Designing a minibinder against a Fusarium Kp4 protein

The target is a killer toxin Kp4 domain-containing protein from Fusarium, possibly just one domain of it.

Target sequence: MRFSAVSVLACLGMLQSAAAKGINCEGSALCGDQKGFLDKVSDFITDNINGVDPNYHFSNGEHIACAGHICAFLQKTSNGASGQEVRDAILRLKNHGCKGCGSAPFIDNDVDKGELTVNYVTSTCGDGVCNGALNPKK

Starting 76-residue minibinder: SMAYLNDPFGAMTVEEMKAFAKALYKAYMKAAGRDDRRGQREVRRMHRRIDRMTKEQLLAFRNEMERRLREAKRRQ

The target's site includes a loop carrying G27 and S28, the helical residues A29 and L30, the acidic D33, and strand residues such as F73, Q75, N119 and Y120. The binder faces it with an early loop and helices 1 and 3. All structures and changes in binding here are computed, not measured. Each mutant is built from and compared with the incumbent, the best design so far.

What does L24Q+R70L do, changing helices 1 and 3? It brings a large predicted loss. Glutamine still meets target L30, but puts a polar amide against that hydrophobic side chain. Leucine at 70 rests on target A29 and cannot make arginine's hydrogen bond to the target's G27 backbone. The binder also shifts, and either swap could be responsible.

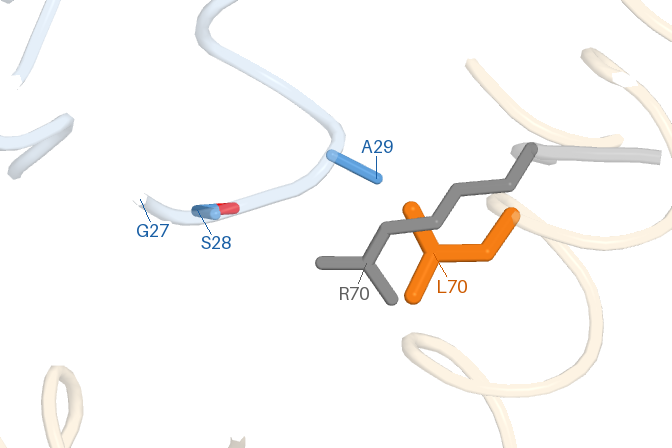
R70L is shown near target G27, S28 and A29, with the old side chain gray, the new one orange and target residues blue. Throughout, dashed lines are the polar contacts of just the one model drawn; the discussion ignores those that don't recur across predictions.

How does A23G in helix 1 fare? The predicted effect is strongly negative. Alanine only grazes target L30 and Y120, yet with glycine the binder cannot be placed reliably. Such light contacts explain little; glycine's flexibility may weaken the helix.

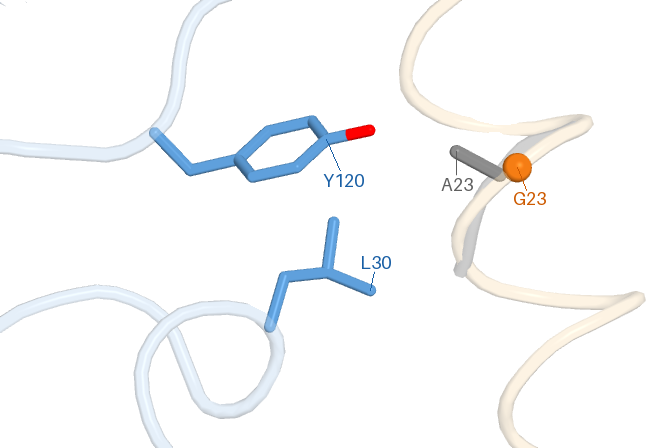
A23G is overlaid on the incumbent's pose beside target L30 and Y120.

What about M17R, also in helix 1? Predicted binding is essentially unchanged, and the swap is not kept. Neither side chain engages the target consistently, which probably explains the tolerance. Elsewhere, binder R70 gains contact with target A29 while binder P8 leaves target F73.

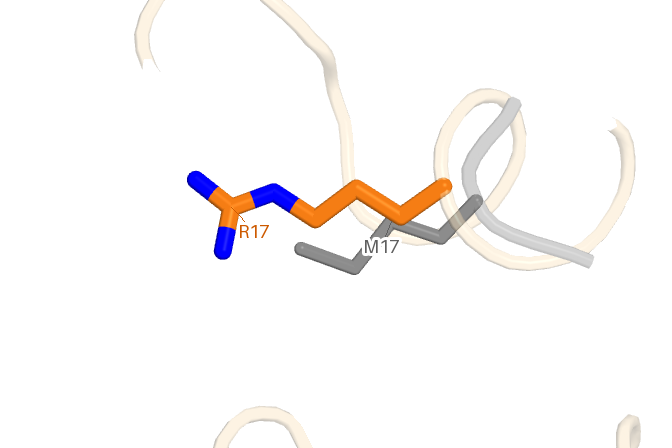
M17R is shown with no target residue close enough to draw.

What follows from E66I in helix 3? The result is a large predicted loss. Glutamate lies against target S28 and hydrogen-bonds to both it and the A29 backbone. Isoleucine's side chain can form neither bond, a likely reason that no dependable binding arrangement emerges.

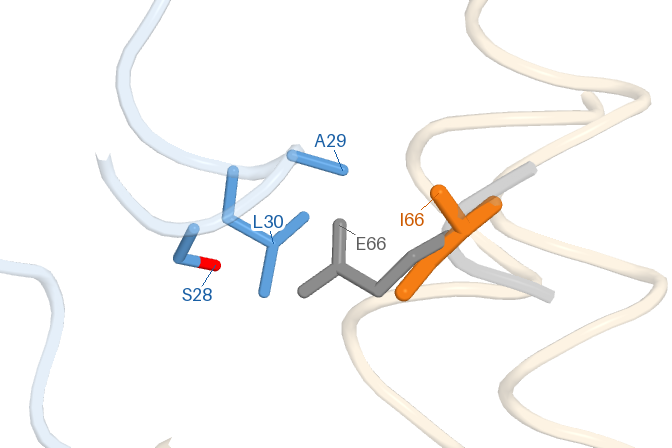
E66I appears beside target S28, A29 and L30.

How does N6D+E66Y compare? This too is a large predicted loss, with the binder's placement uncertain. In the incumbent, loop residue N6 hydrogen-bonds to target K76. Tyrosine can form hydrogen bonds, but may be too bulky to reproduce glutamate's with target S28 and A29.

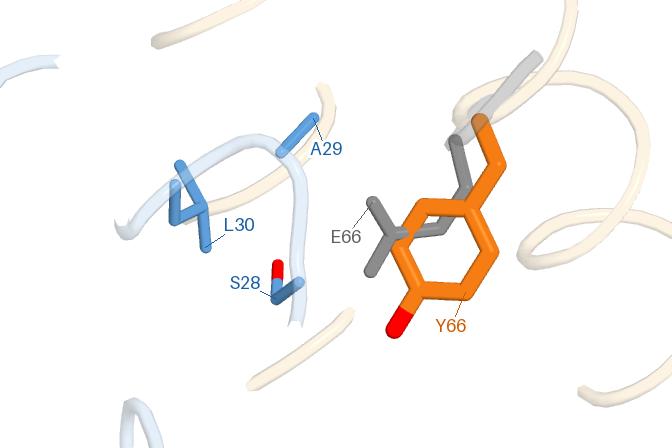
E66Y is laid onto the incumbent's pose near target S28, A29 and L30.

What happens with N6D+A19K? The predicted effect is roughly neutral, so the incumbent stays. Aspartate loses the bond to target K76, lysine in helix 1 keeps alanine's contact with target T122, and the binder shifts. Tolerance of N6D here points toward E66Y as the previous mutant's problem.

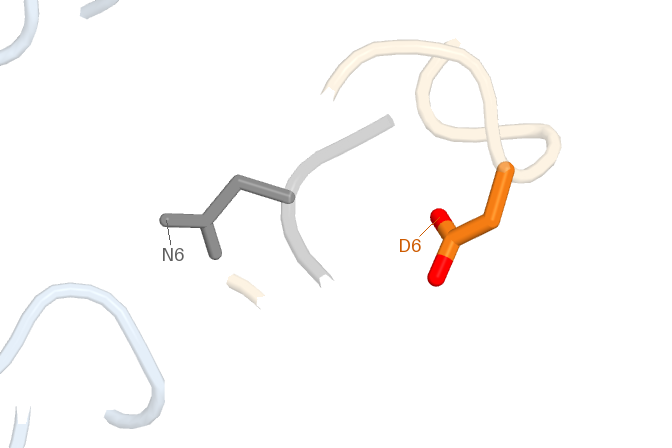
N6D is shown with the old binder laid onto the new pose and no target residue near enough to draw.

Does N6H+E66T help or hurt? Its predicted effect is strongly negative, and no reliable pose is found. Threonine is polar but probably too short to bridge target S28 and A29 as glutamate does. Histidine replaces the partner of target K76, and its share cannot be separated.

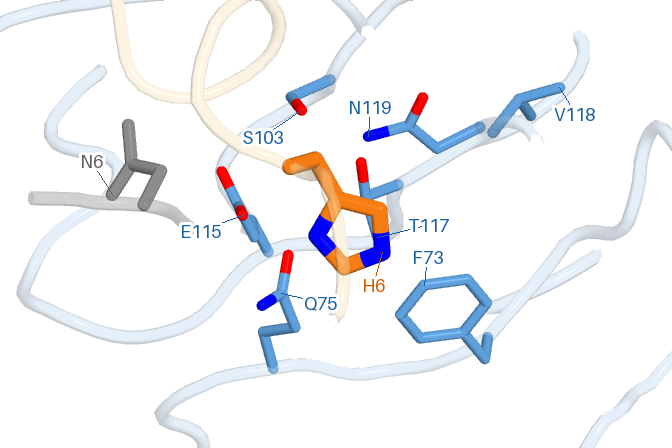
N6H is overlaid on the incumbent's pose among target F73, Q75, S103, E115, T117 and N119.

What comes of enlarging residues in helices 1 and 3 with A23I+L69F? A large predicted loss follows. Isoleucine presses on target L30, which alanine only brushed, and phenylalanine adds L30 to leucine's contact with target A29. In the loop, binder D7 gains a backbone bond to target Q75 while P8 leaves target F73. The contacts do not clearly explain the loss, though crowding is possible.

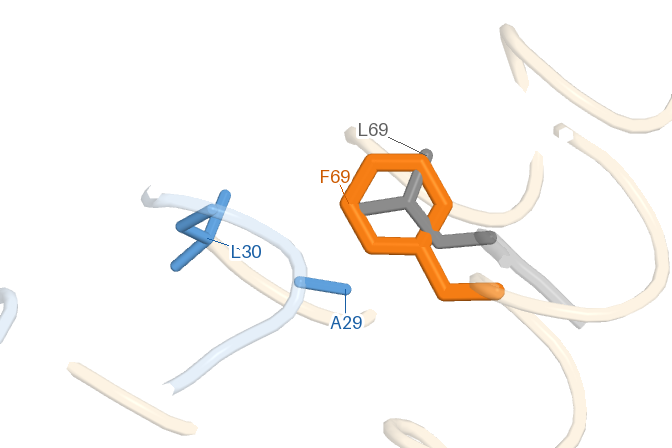
L69F is drawn against target A29 and L30.

How does E66Q+K73E in helix 3 perform? It gives a large predicted loss and no trustworthy placement. Binder K73 forms a salt bridge with target D33 and a hydrogen bond to the A29 backbone; glutamate would be expected to lose both and repel D33. Glutamine at 66 also removes a charge, which may weaken the bonds there.

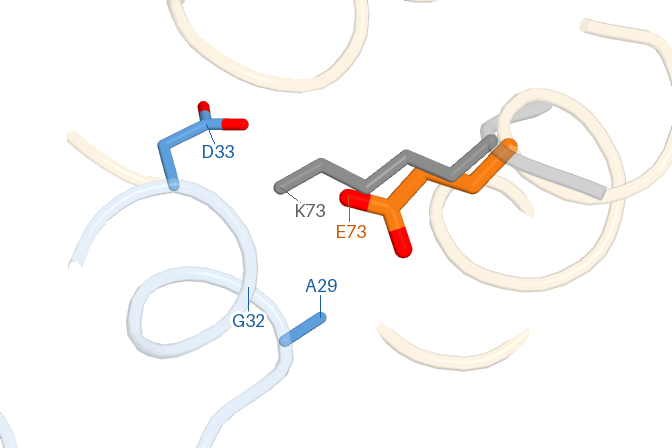
K73E is laid onto the incumbent's pose by target A29, G32 and D33.

What does the loop swap P8N do? It gives a predicted gain and becomes the incumbent. Proline lay against target F73 and Q75, while asparagine keeps only F73. The binder shifts, and its Y4 now touches target K21 and hydrogen-bonds to E115. Removing proline's rigid ring may let the loop settle more favorably.

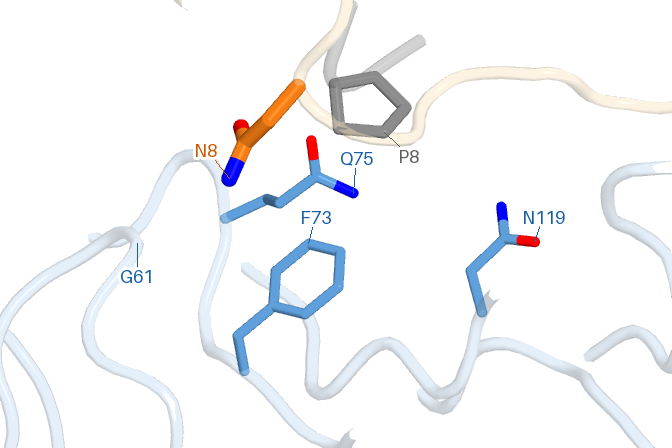
P8N appears with target G61, F73, Q75 and N119.

Where does N8I+K73W lead? It leads to a predicted loss. Position 8 trades target F73 for N119, and tryptophan only skims target A29 and D33, without lysine's hydrogen bond or salt bridge. Binder Y4 also loses target K21 and E115. A new salt bridge from binder D7 to target K76 apparently does not compensate.

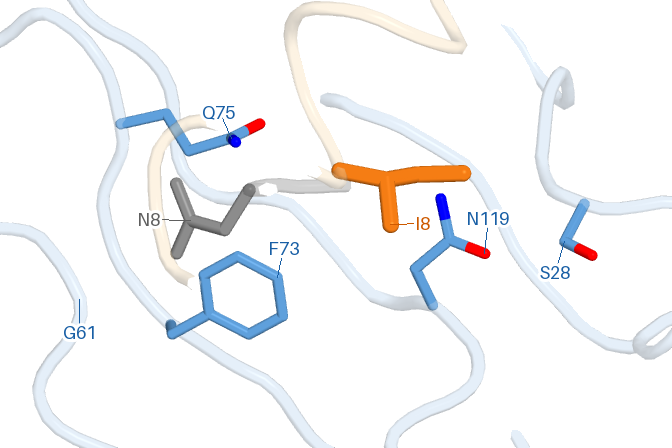
N8I is shown among target S28, G61, F73, Q75 and N119.

What is the effect of N8L+L69K? The predicted loss is large, and the pose is unresolved. Lysine puts a charge where leucine covered target A29, plausibly a poor match for that nonpolar surface. Replacing the asparagine beside target F73 may also contribute.

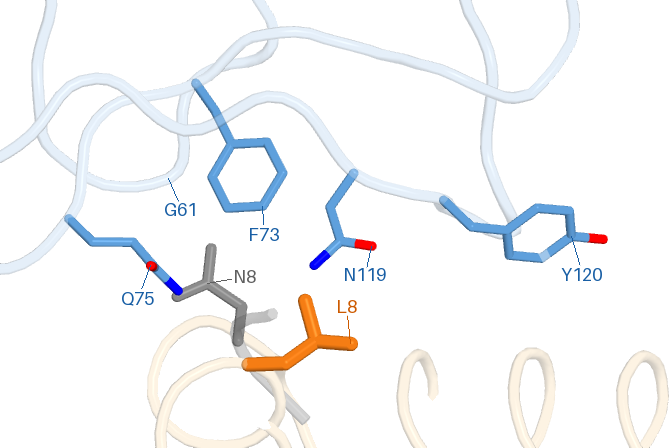
N8L is drawn near target G61, F73, Q75, N119 and Y120.

How does N8Y+V14L fare? The predicted effect is positive, and both swaps carry forward. Tyrosine keeps target F73, lies against N119, and hydrogen-bonds to N119 and the Y120 backbone, although binder Y4 loses target K21 and E115. Position 14 in helix 1 has no lasting contact before or after, so tyrosine's ring and hydroxyl are the likelier, but unproven, cause.

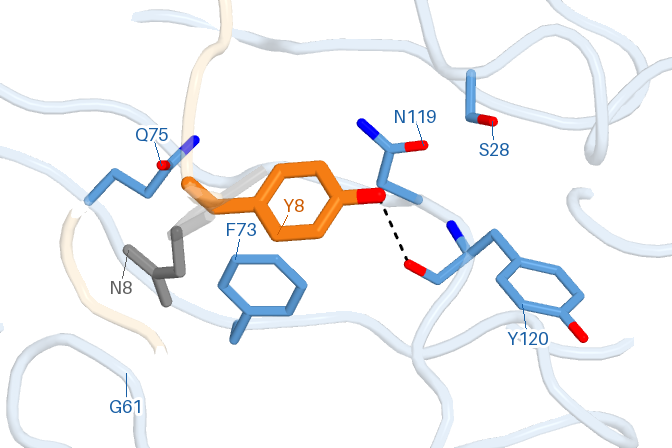
N8Y appears among target F73, Q75, N119 and Y120.

What happens with Y8E+R70K? The outcome is a large predicted loss. Lysine preserves arginine's contacts with target G27 and A29. Glutamate, however, merely brushes target Q75 and N119, giving up tyrosine's packing and hydrogen bonds, which suggests that the loop swap matters more.

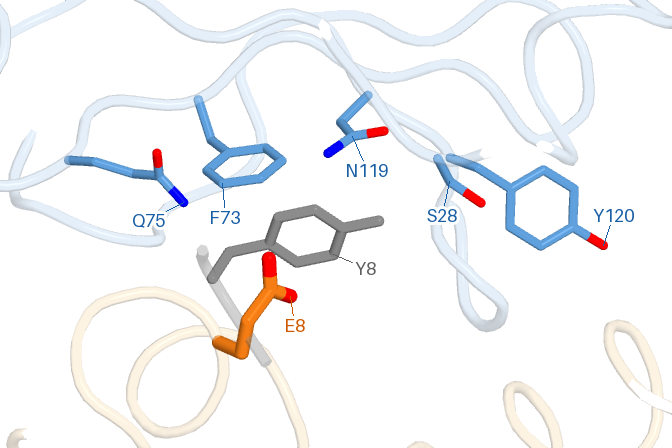
Y8E is shown beside target S28, F73, Q75, N119 and Y120.

What about A19N+L24M, both in helix 1? The predicted effect is strongly negative. The positions still touch target T122 and L30 respectively, so their contacts do not explain it. Binder K73 loses its bond to the target's A29 backbone, hinting that the new shapes disturb how the helices sit.

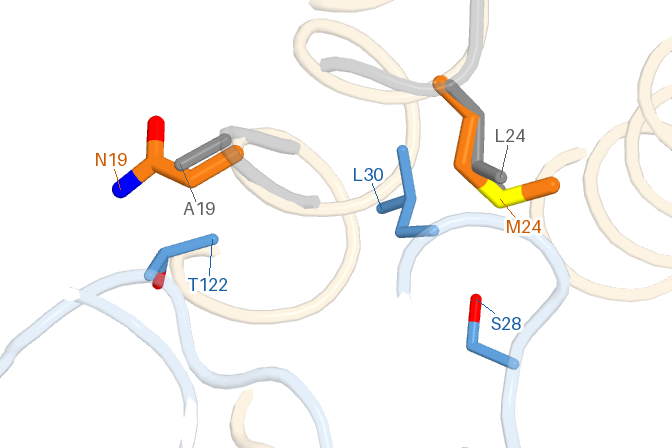
A19N+L24M is drawn with target S28, L30 and T122.

How does Y8T+E66L compare? It produces a large predicted loss, without a credible pose. Threonine lacks tyrosine's reach toward target N119 and Y120, and leucine's side chain cannot hydrogen-bond to target S28 or A29. The earlier E66I result suggests that losing glutamate could be enough.

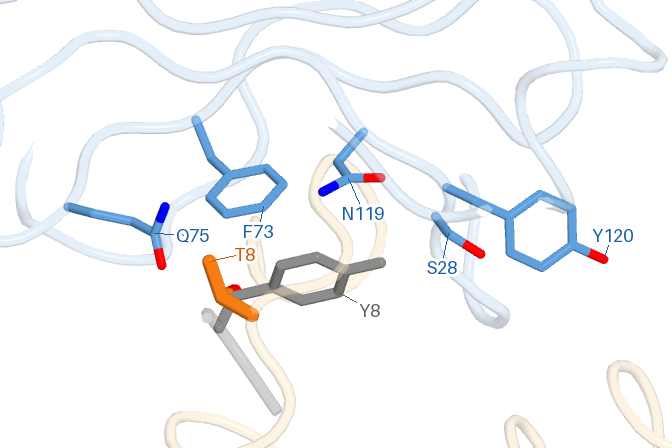
Y8T is overlaid on the incumbent's pose near target F73, Q75, N119 and Y120.

Does A23V+K73F help or hurt? The predicted effect is negative. Valine adds target L30 to alanine's contact with Y120, but the binder's new phenylalanine hardly reaches target A29 and D33. Losing lysine's salt bridge and hydrogen bond probably outweighs any extra packing.

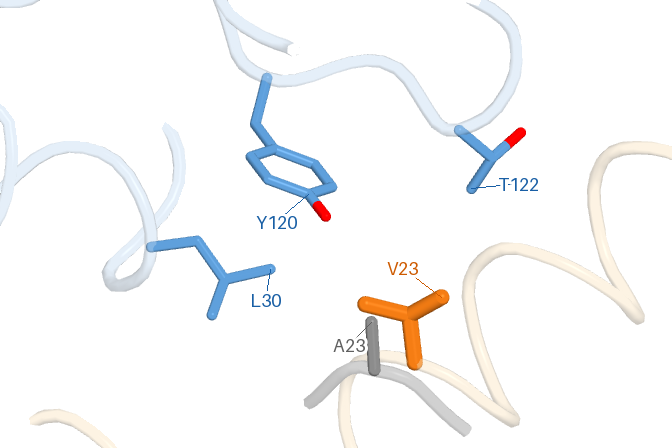
A23V appears beside target L30, Y120 and T122.

What does Y8N+F20Y do? It yields a predicted gain and becomes the incumbent. In helix 1, tyrosine retains phenylalanine's contacts with target L30, Y120 and T122 and adds a hydrogen bond to S28. Asparagine at 8 gives up the bonds to target N119 and Y120 and rests on F73 and Q75, while binder Y4 gains target K21, N24 and E26. The added hydroxyl plausibly helps, but the loop rearranges too, so neither swap earns sole credit.

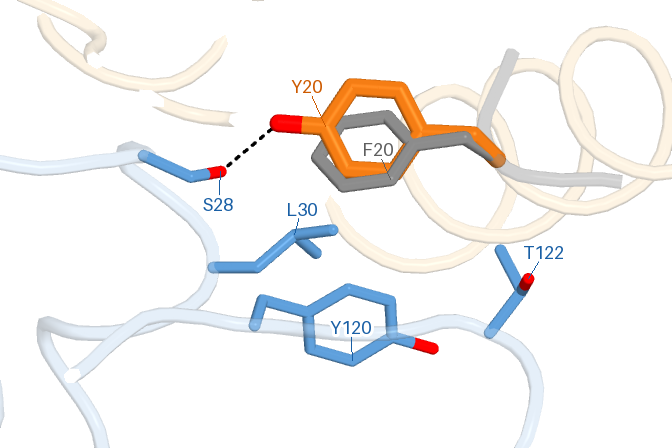
F20Y is shown with target S28, L30, Y120 and T122.

This mutant is the best design overall. It carries P8N+V14L+F20Y, with a large predicted gain over the start and a confidently modelled interface.

Final sequence: SMAYLNDNFGAMTLEEMKAYAKALYKAYMKAAGRDDRRGQREVRRMHRRIDRMTKEQLLAFRNEMERRLREAKRRQ

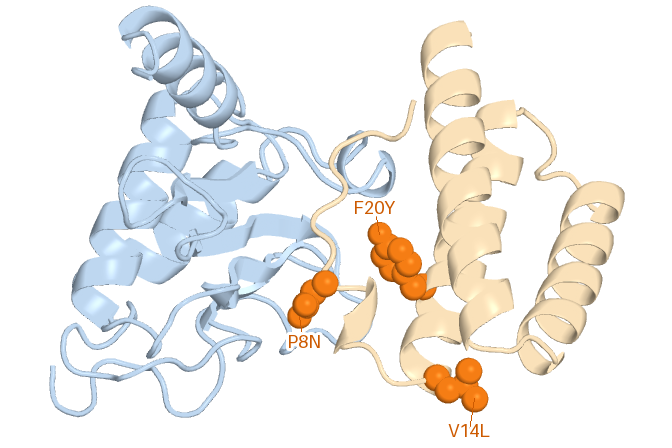
The final complex shows the target in pale blue and the binder in pale orange, with side chains changed from the start as orange spheres.

The predictions favor a binder whose helix 3 holds the target's G27 to D33 stretch with long, charged side chains. Glutamate at 66 bonds to target S28 and A29, arginine at 70 to G27, and lysine at 73 to A29 and D33. Every mutant replacing binder E66 or K73 shows a predicted loss, though only E66I is tested alone.

Around target A29, L30, Y120 and T122, they favor keeping the binder's nonpolar A19, A23, L24 and L69, with a tyrosine at 20 that both packs and hydrogen-bonds. In the loop, they favor asparagine or tyrosine at 8, against target F73. Binder Y4 and N6 extend the final interface, with N6 bonding to target Q75, S103, E115, T117 and N119. Binder positions 14 and 17 appear more forgiving.

The predictions argue against glycine at binder position 23 and against removing the charges at 66 and 73. Less certainly, because the swaps come in pairs, they also disfavor glutamate at 8, lysine at 69, and bulkier or more polar replacements for the alanines and leucines around target L30.